Fitting a nanobody to an ArsR family regulator

How can a few antibody loops grip a surface that is part greasy, part charged and part bare backbone? The site on this ArsR family transcriptional regulator from Hyphomonadaceae poses that problem. Its helices and strands mix hydrocarbon side chains with acids, bases and peptide groups, and any polar group that gives up its water needs a new partner.

The target: MNDEIASSAFAALGHPNRIRVLRMLVRAGPDGLTVTSLRERLGVPATTFAHHLKALAEAKLVIQDKRGRELYSTANYPLIRDLASFLMVECCVDSACPPQIMETEKNLS

The starting nanobody: QVQLQESGGGLVQAGGSLRLSCAVSGITDKKSITYWYRQAPGKQRELVAIILFYGSIYYADSAKGRFTISRDNTKNTVYLQMDNLKPEDTAVYYCNAVDGTMRYWGQGTQVTVSS

This is the structural model for those sequences.
Amino acid sequence: MNDEIASSAFAALGHPNRIRVLRMLVRAGPDGLTVTSLRERLGVPATTFAHHLKALAEAKLVIQDKRGRELYSTANYPLIRDLASFLMVECCVDSACPPQIMETEKNLS
Amino acid sequence: QVQLQESGGGLVQAGGSLRLSCAVSGITDKKSITYWYRQAPGKQRELVAIILFYGSIYYADSAKGRFTISRDNTKNTVYLQMDNLKPEDTAVYYCNAVDGTMRYWGQGTQVTVSS
């Protein structure tokens, strides 16, 4: 993970609806949700939903899988974990860090 | 079209090793992700390993320390080296890859580990 890759992924999350979609998929687990179910839950116009889903999928935050006649979306958990870790790596290396921050980082791994 | 072909499966005694290959063709973007899954008879398919487009690697707990995923970009091939094989590793092993927005599956290769 480097600054360019992390920046591209975070830019794809730079919208409330894209965060909501990703969080719904993270909560759904590895089987994911159908595109239809996601659209119904988000409650935005179909063209707006398609734009958001495409942006997430192009950034690899969401992966789409055709299962029979249905299209499923799943969260890319390894990428999401790597992004979170990237932000916290070397926490406070240039200064003293409170023990609470370090304990939280261990629990995230 | 993205196409995946697994090879390298077979029959091996417990404690032995196998190297699976996943030859990938038709990749159109530089952010390809490759996965290995396996499915034992009567069980659900389970993740074994992932190699992300920026080189990060993840293993399921059942694979850690015994299996190694690697990629050869010059051959467009992803490998799964399986060492110290156990009878519970008997399964059909599938690779899949993500290209563009979509996941694509291979046909699978049988691995059978005898005691």

Every structure and binding outcome here is a computer prediction, with no experiment behind it. Numbering runs sequentially along each chain, without an antibody scheme. Changed residues belong to the nanobody, and the residues they touch belong to the target. Each variant is compared with the parent, the best design up to that point.

Q: Phe53 in CDR2 rests on the target's Ile5 and Lys60. Arg103 in CDR3 lies against Ile63 and Asp65 and pairs backbones with Gln64. What does Phe53→Leu/Arg103→Tyr do?

A: It gives a far poorer predicted binder, with no reliable placement on the target. Losing the ring, the positive charge or both could be responsible.

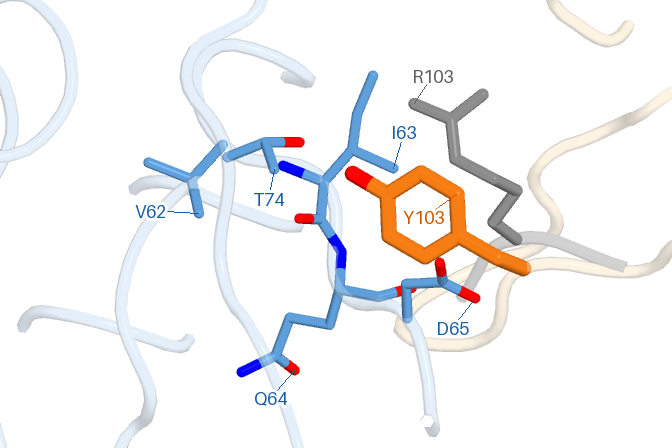
Arg103→Tyr laid onto the parent's pose near Ile63, Gln64 and Asp65, with the old side chain gray, the new one orange and target residues blue. Only one of the repeated predictions is pictured each time, with dashes for its possible hydrogen bonds; the text counts only contacts that most of the models share.

Q: Ile33 in CDR1 and Phe53 touch Lys60, with Phe53 also on Ile5. In CDR2, Leu52 sits on Pro78 and Ser56 hydrogen-bonds to Asp82. What about Ile33→Val/Leu52→Ile/Phe53→Trp/Ser56→Arg?

A: This is a poorer predicted binder. Arg56 forms a salt bridge with Asp82, but the nanobody's Tyr58 loses that acid, Val33 leaves Lys60, and Trp53 trades Ile5 for Leu79. No single change can be blamed.

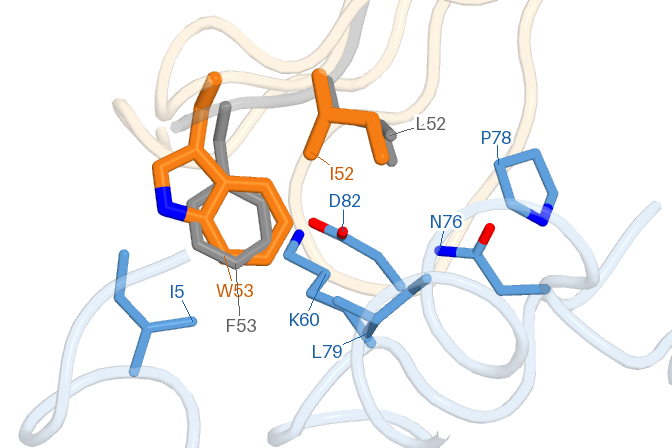
Phe53→Trp and Leu52→Ile near the target's Ile5, Lys60, Pro78 and Leu79.

Q: Leu52 touches Pro78, while Met102 in CDR3 spans Gln64, Asp65 and Leu71. How does the swap Leu52→Met/Met102→Leu fare?

A: Predicted binding is about the same, so the parent stays. Met52 adds Leu79, Leu102 keeps only Gln64, and the nanobody's Ser56 loses its hydrogen bond. The gain may offset the losses.

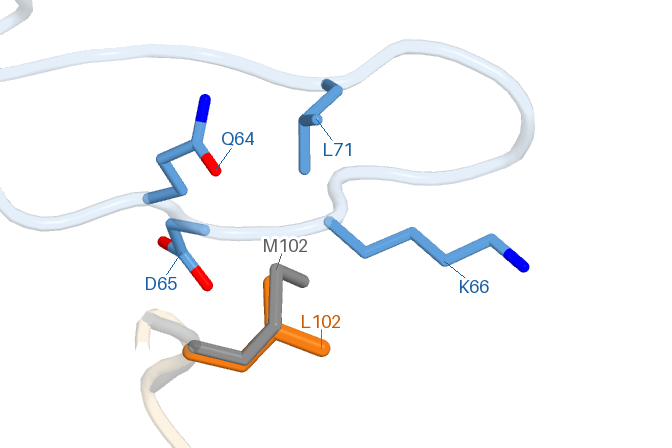
Met102→Leu beside the target's Gln64, Asp65 and Leu71.

Q: What happens when Leu52, resting on Pro78, becomes an acid through Leu52→Glu?

A: The variant is a better predicted binder and becomes the parent. Glu52 keeps Pro78 and hydrogen-bonds to Asn76, although the nanobody's Ser56 lets go of Asp82. A carbon stem with a polar tip probably suits this pairing of proline and amide.

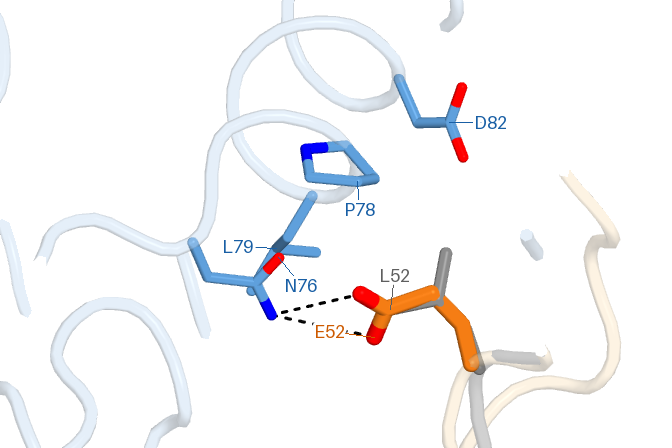
Leu52→Glu with the target's Asn76 and Pro78.

Q: Ile33 leans on Lys60. What is the effect of Ile33→Phe?

A: A far poorer predicted binder results, with no dependable pose. The rigid ring may be hard to accommodate among this parent's other side chains.

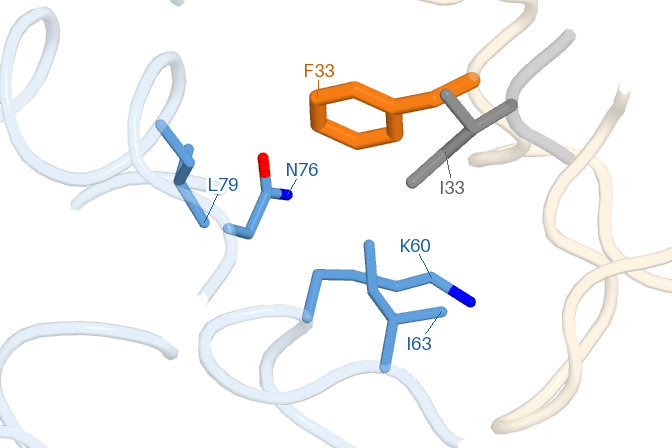
Ile33→Phe near the target's Lys60, Ile63 and Asn76.

Q: Val98 in CDR3 contacts Lys60 and Ile63. What follows from Val98→Pro?

A: It too is a far poorer predicted binder, and the model cannot place it confidently. Proline removes a backbone NH and restricts the chain, which could distort the loop.

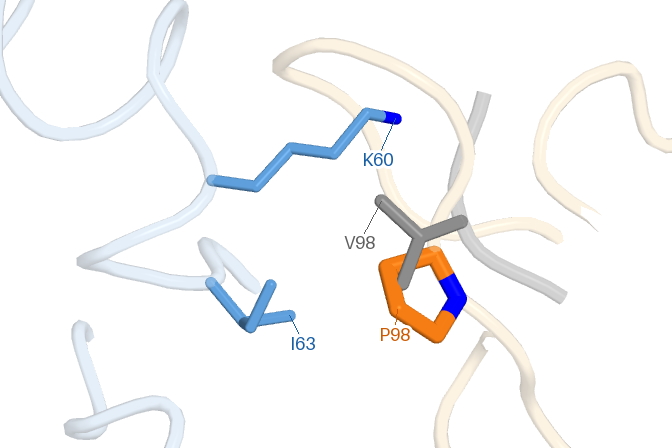
Val98→Pro beside the target's Lys60 and Ile63.

Q: Met102 lies along the target's strands at Gln64 and Leu71. How about Met102→Trp?

A: The model finds no convincing complex for this far poorer predicted binder. A broad indole probably cannot follow the path of a slim, flexible methionine.

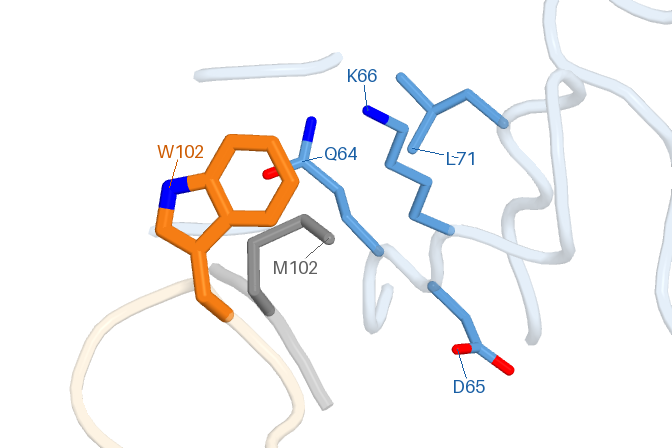
Met102→Trp near the target's Gln64, Asp65 and Leu71.

Q: Thr34 in CDR1 has no steady contact, and Phe53 covers Ile5, Lys60 and Leu79. Tyr58 touches Pro78 and bonds to Asp82, while Thr101 in CDR3 touches Ala57 and pairs backbones with Gln64. What comes of Thr34→Asn/Phe53→Trp/Tyr58→Leu/Thr101→Ser?

A: Together they make a better predicted binder, and all are carried forward. Trp53 and Ser101 keep their predecessors' partners, and Asn34 makes no steady contact. Leu58 holds Pro78 but gives up Asp82, while the nanobody's Ser56 now bonds to both Arg81 and Asp82. That rearrangement may help, though the credit cannot be divided.

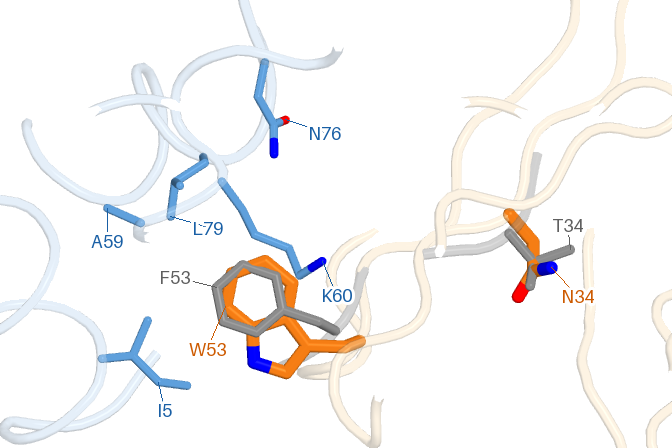
Phe53→Trp and Thr34→Asn with the target's Ile5, Lys60 and Leu79.

Q: Asp29 in CDR1 forms a salt bridge with Lys60, and Ser101 meets Ala57 and the Gln64 backbone. What does Asp29→Glu/Ser101→Arg bring?

A: The pair yields a poorer predicted binder. The bridge survives, and Arg101 adds contact with Lys54 and another hydrogen bond to Gln64, so the contacts offer little explanation. Arginine beside lysine may carry an electrostatic cost.

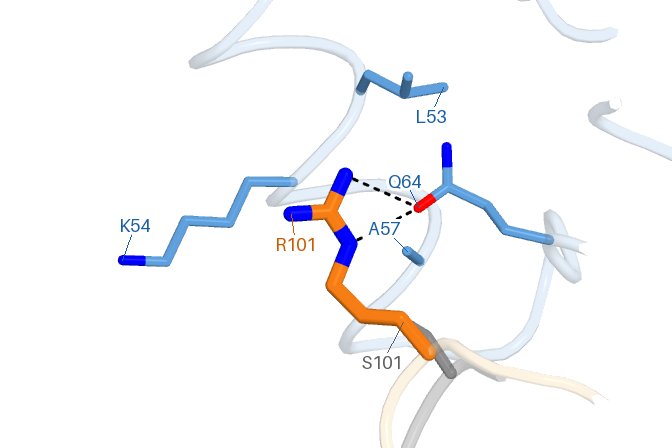
Ser101→Arg near the target's Lys54, Ala57 and Gln64.

Q: Ser56 bonds to Arg81 and Asp82, and Met102 touches Gln64 and Leu71. What about Ser56→Asn/Met102→Ala?

A: This variant is a far poorer predicted binder. Asn56 touches Asp82 without either hydrogen bond, and Ala102 only grazes Gln64. The nanobody's Ile57 and Ser101 also lose their backbone bonds, suggesting that both loops loosen.

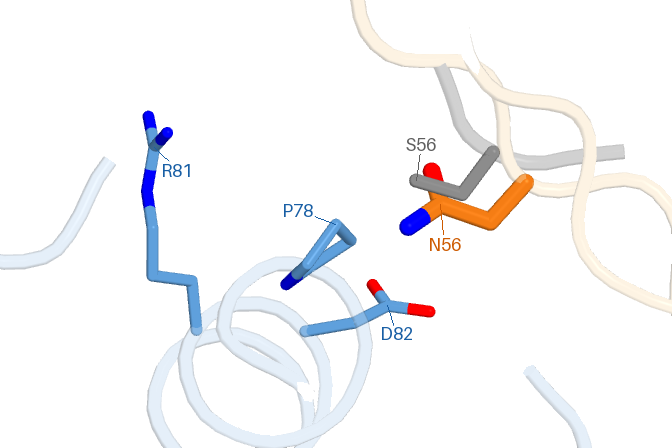
Ser56→Asn beside the target's Pro78, Arg81 and Asp82.

Q: Ile57 in CDR2 bonds to Arg81 through its backbone. What does Ile57→Thr do?

A: Predicted binding is essentially unchanged, and the parent is kept. Threonine makes the same bond, as expected when the side chain takes no part.

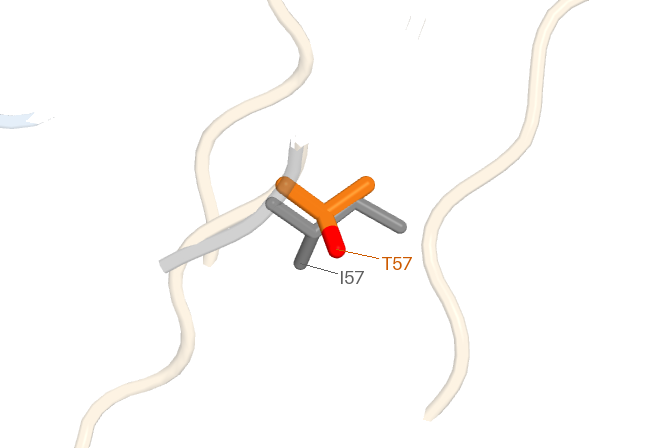
Ile57→Thr, with no target residue near enough to draw.

Q: Glu52 bonds to Asn76 and rests on Pro78. How does Glu52→Met compare?

A: Methionine makes a poorer predicted binder. It adds Leu79 but loses Asn76, and the nanobody's Ser56 and Ile57 both release Arg81. The extra greasy contact apparently cannot replace those polar links.

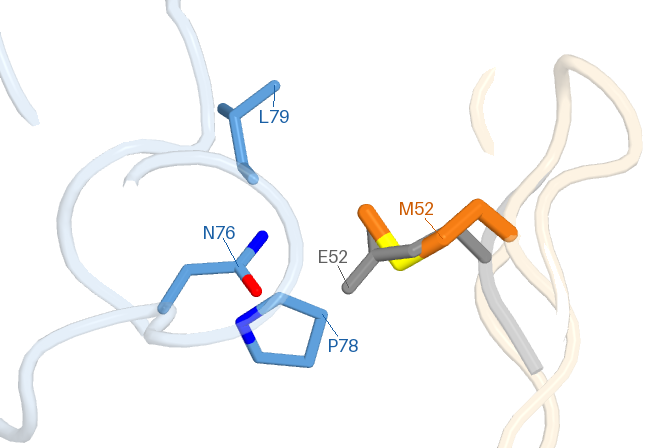
Glu52→Met near the target's Asn76, Pro78 and Leu79.

Q: Tyr35 in CDR1 only brushes Ile63. What happens with Tyr35→Glu?

A: The result is a better predicted binder and the new parent. Glu35 has no steady target contact, and the nanobody's Ser101 slips off Ala57, so the contacts do not explain the gain.

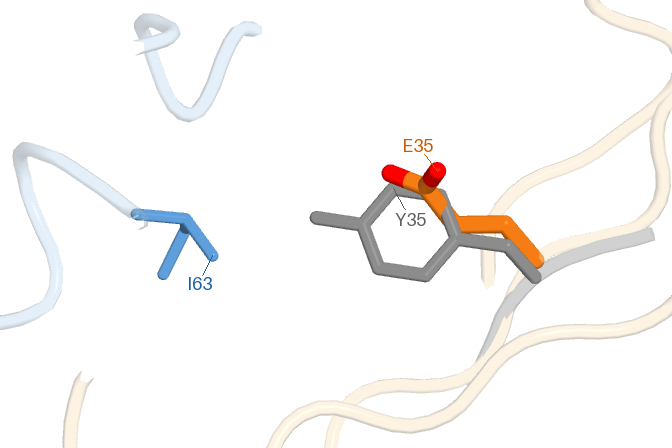
Tyr35→Glu near the target's Ile63.

Q: Tyr54 in CDR2 nestles against Met1, Ile5, Leu79 and Asp82, and hydrogen-bonds to that acid. What is the outcome of Tyr54→Phe?

A: It is a poorer predicted binder. The ring keeps its neighbours and only the hydrogen bond disappears, which points to a real role for the hydroxyl.

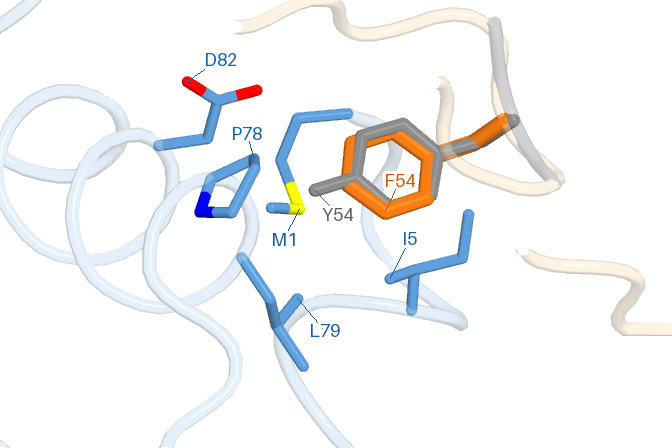
Tyr54→Phe among the target's Met1, Ile5, Leu79 and Asp82.

Q: And Tyr54→Ile, at the same spot between Met1, Ile5, Leu79 and Asp82?

A: Isoleucine gives a far poorer predicted binder, retaining only Ile5. The larger drop suggests that the ring's reach matters as well as the hydroxyl.

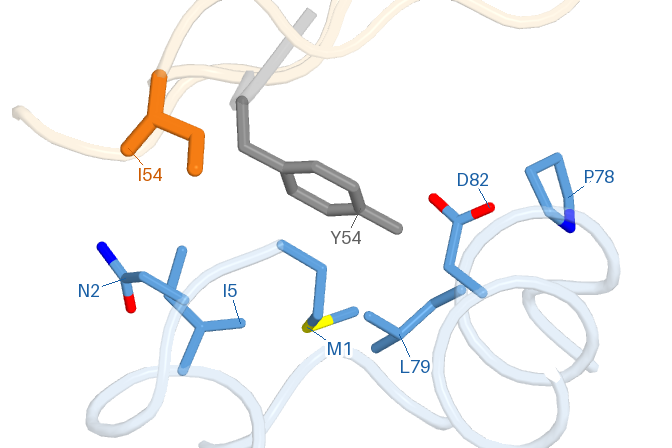
Tyr54→Ile with the target's Met1, Ile5, Leu79 and Asp82.

Q: Lys60 pairs with Asp29 and also bonds to the backbone of Gly100 in CDR3. What does Asp29→Glu/Gly100→His do?

A: Predicted binding stays about level, and neither change is kept. Glu29 preserves the salt bridge, while His100 has no steady contact and the nanobody's Ser101 regains Ala57. The backbone bond at 100 seems dispensable.

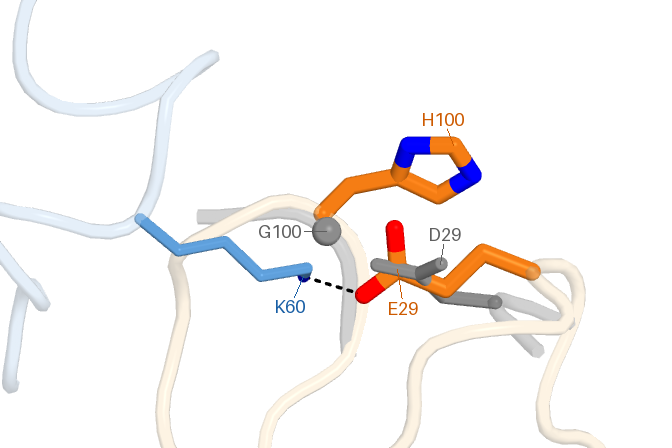
Asp29→Glu and Gly100→His around the target's Lys60.

Q: Asp29 and Gly100 hold Lys60, Ile50 in CDR2 touches Pro78, and Arg103 engages Ile63, Gln64, Asp65 and Thr74. What about Asp29→Gly/Ile50→Phe/Gly100→Asp/Arg103→Ile?

A: This is a far poorer predicted binder, without a trustworthy pose. Removing the Asp29 charge and the arginine may both hurt, but neither is tested alone.

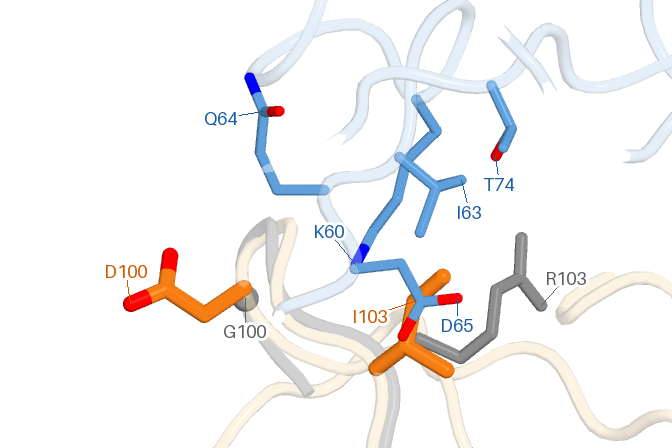
Arg103→Ile and Gly100→Asp laid onto the parent's pose near the target's Lys60, Ile63, Asp65 and Thr74.

Q: Ile33 rests on Lys60, which also bonds to the Gly100 backbone. How does Ile33→Phe/Gly100→Asn fare?

A: It is a better predicted binder and takes over as parent. Phe33 settles on Ile63, Asn100 only skims Lys60, and the nanobody's Ser101 touches Ala57 and bonds to its backbone. Ile33→Phe was very costly in an earlier parent, so its effect seems to depend on context. Asn100 or intervening changes, perhaps the loss of Tyr35 near Ile63, may let the ring fit.

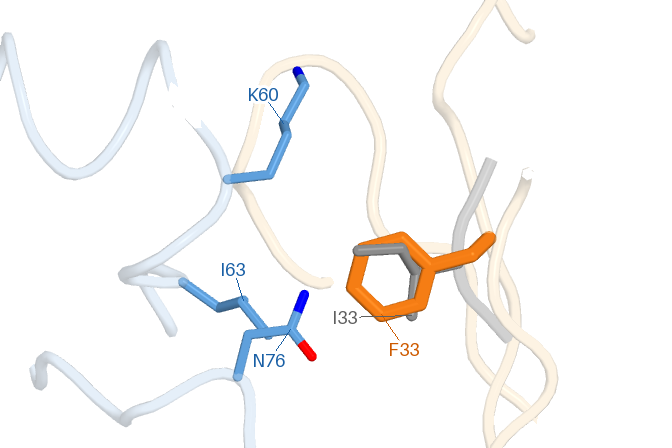
Ile33→Phe beside the target's Lys60, Ile63 and Asn76.

Q: Val98 touches Ile63, and Arg103 runs along Ile63, Gln64 and Asp65 while bonding to Thr74. What comes of Val98→Tyr/Arg103→Lys?

A: The variant is a far poorer predicted binder. Tyr98 adds Lys60 and a bond to the Val62 backbone, while Lys103 keeps the strand contacts but loses Thr74. Crowding at 98 or the missing guanidinium could outweigh the additions.

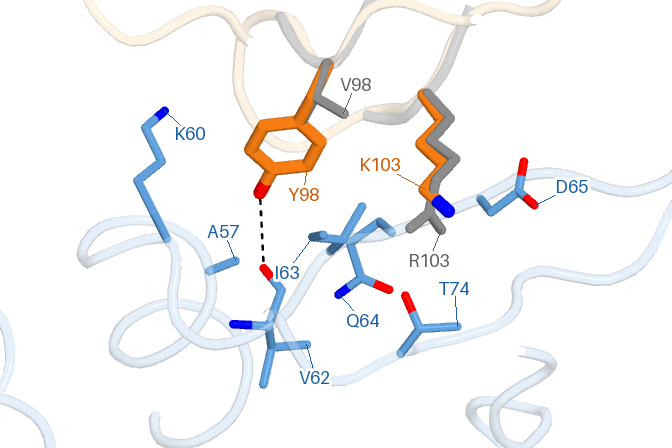
Arg103→Lys and Val98→Tyr along the target's Lys60, Val62, Ile63 and Thr74.

The best design is therefore the last parent, a far better predicted binder than the start, with a confidently modelled interface. It carries Ile33→Phe/Thr34→Asn/Tyr35→Glu/Leu52→Glu/Phe53→Trp/Tyr58→Leu/Gly100→Asn/Thr101→Ser.

Its sequence: QVQLQESGGGLVQAGGSLRLSCAVSGITDKKSFNEWYRQAPGKQRELVAIIEWYGSILYADSAKGRFTISRDNTKNTVYLQMDNLKPEDTAVYYCNAVDNSMRYWGQGTQVTVSS

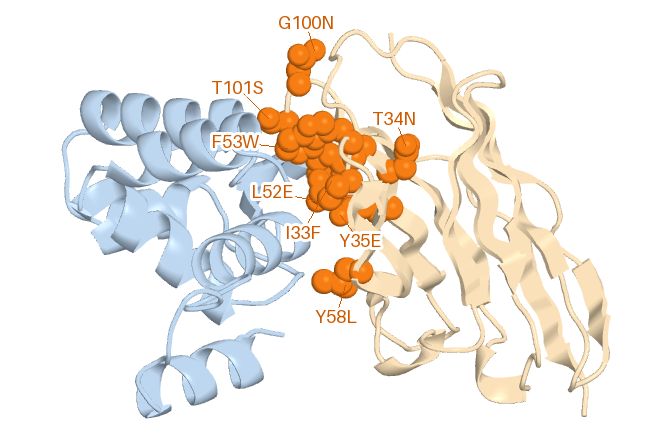
The final complex, with the target pale blue, the nanobody pale orange and side chains that differ from the start as orange spheres.

So what does this target want? On its helical side, the predictions favor nanobody side chains that combine packing with a hydrogen bond: Tyr54 reaching from Met1, Ile5 and Leu79 to Asp82, and Glu52 spanning Pro78 and Asn76. The favored designs also have an aromatic at 53 over Ile5, Lys60 and Leu79, a small Ser56 bonding to Arg81 and Asp82, and an acid at 29 facing Lys60.

Along the target's strand, they favor a CDR3 that pairs backbones with Gln64, using compact residues at 98 and 101, a slender hydrophobe at 102, and Arg103 reaching Thr74. Several of these preferences rest on combined changes and are less certain. The nanobody's Glu35 helps for unclear reasons, and Phe33 suits the target's Ile63 only in some backgrounds. The predictions argue against proline at 98, tryptophan at 102, and giving up the polar tips at 52 and 54, even in exchange for more greasy contact.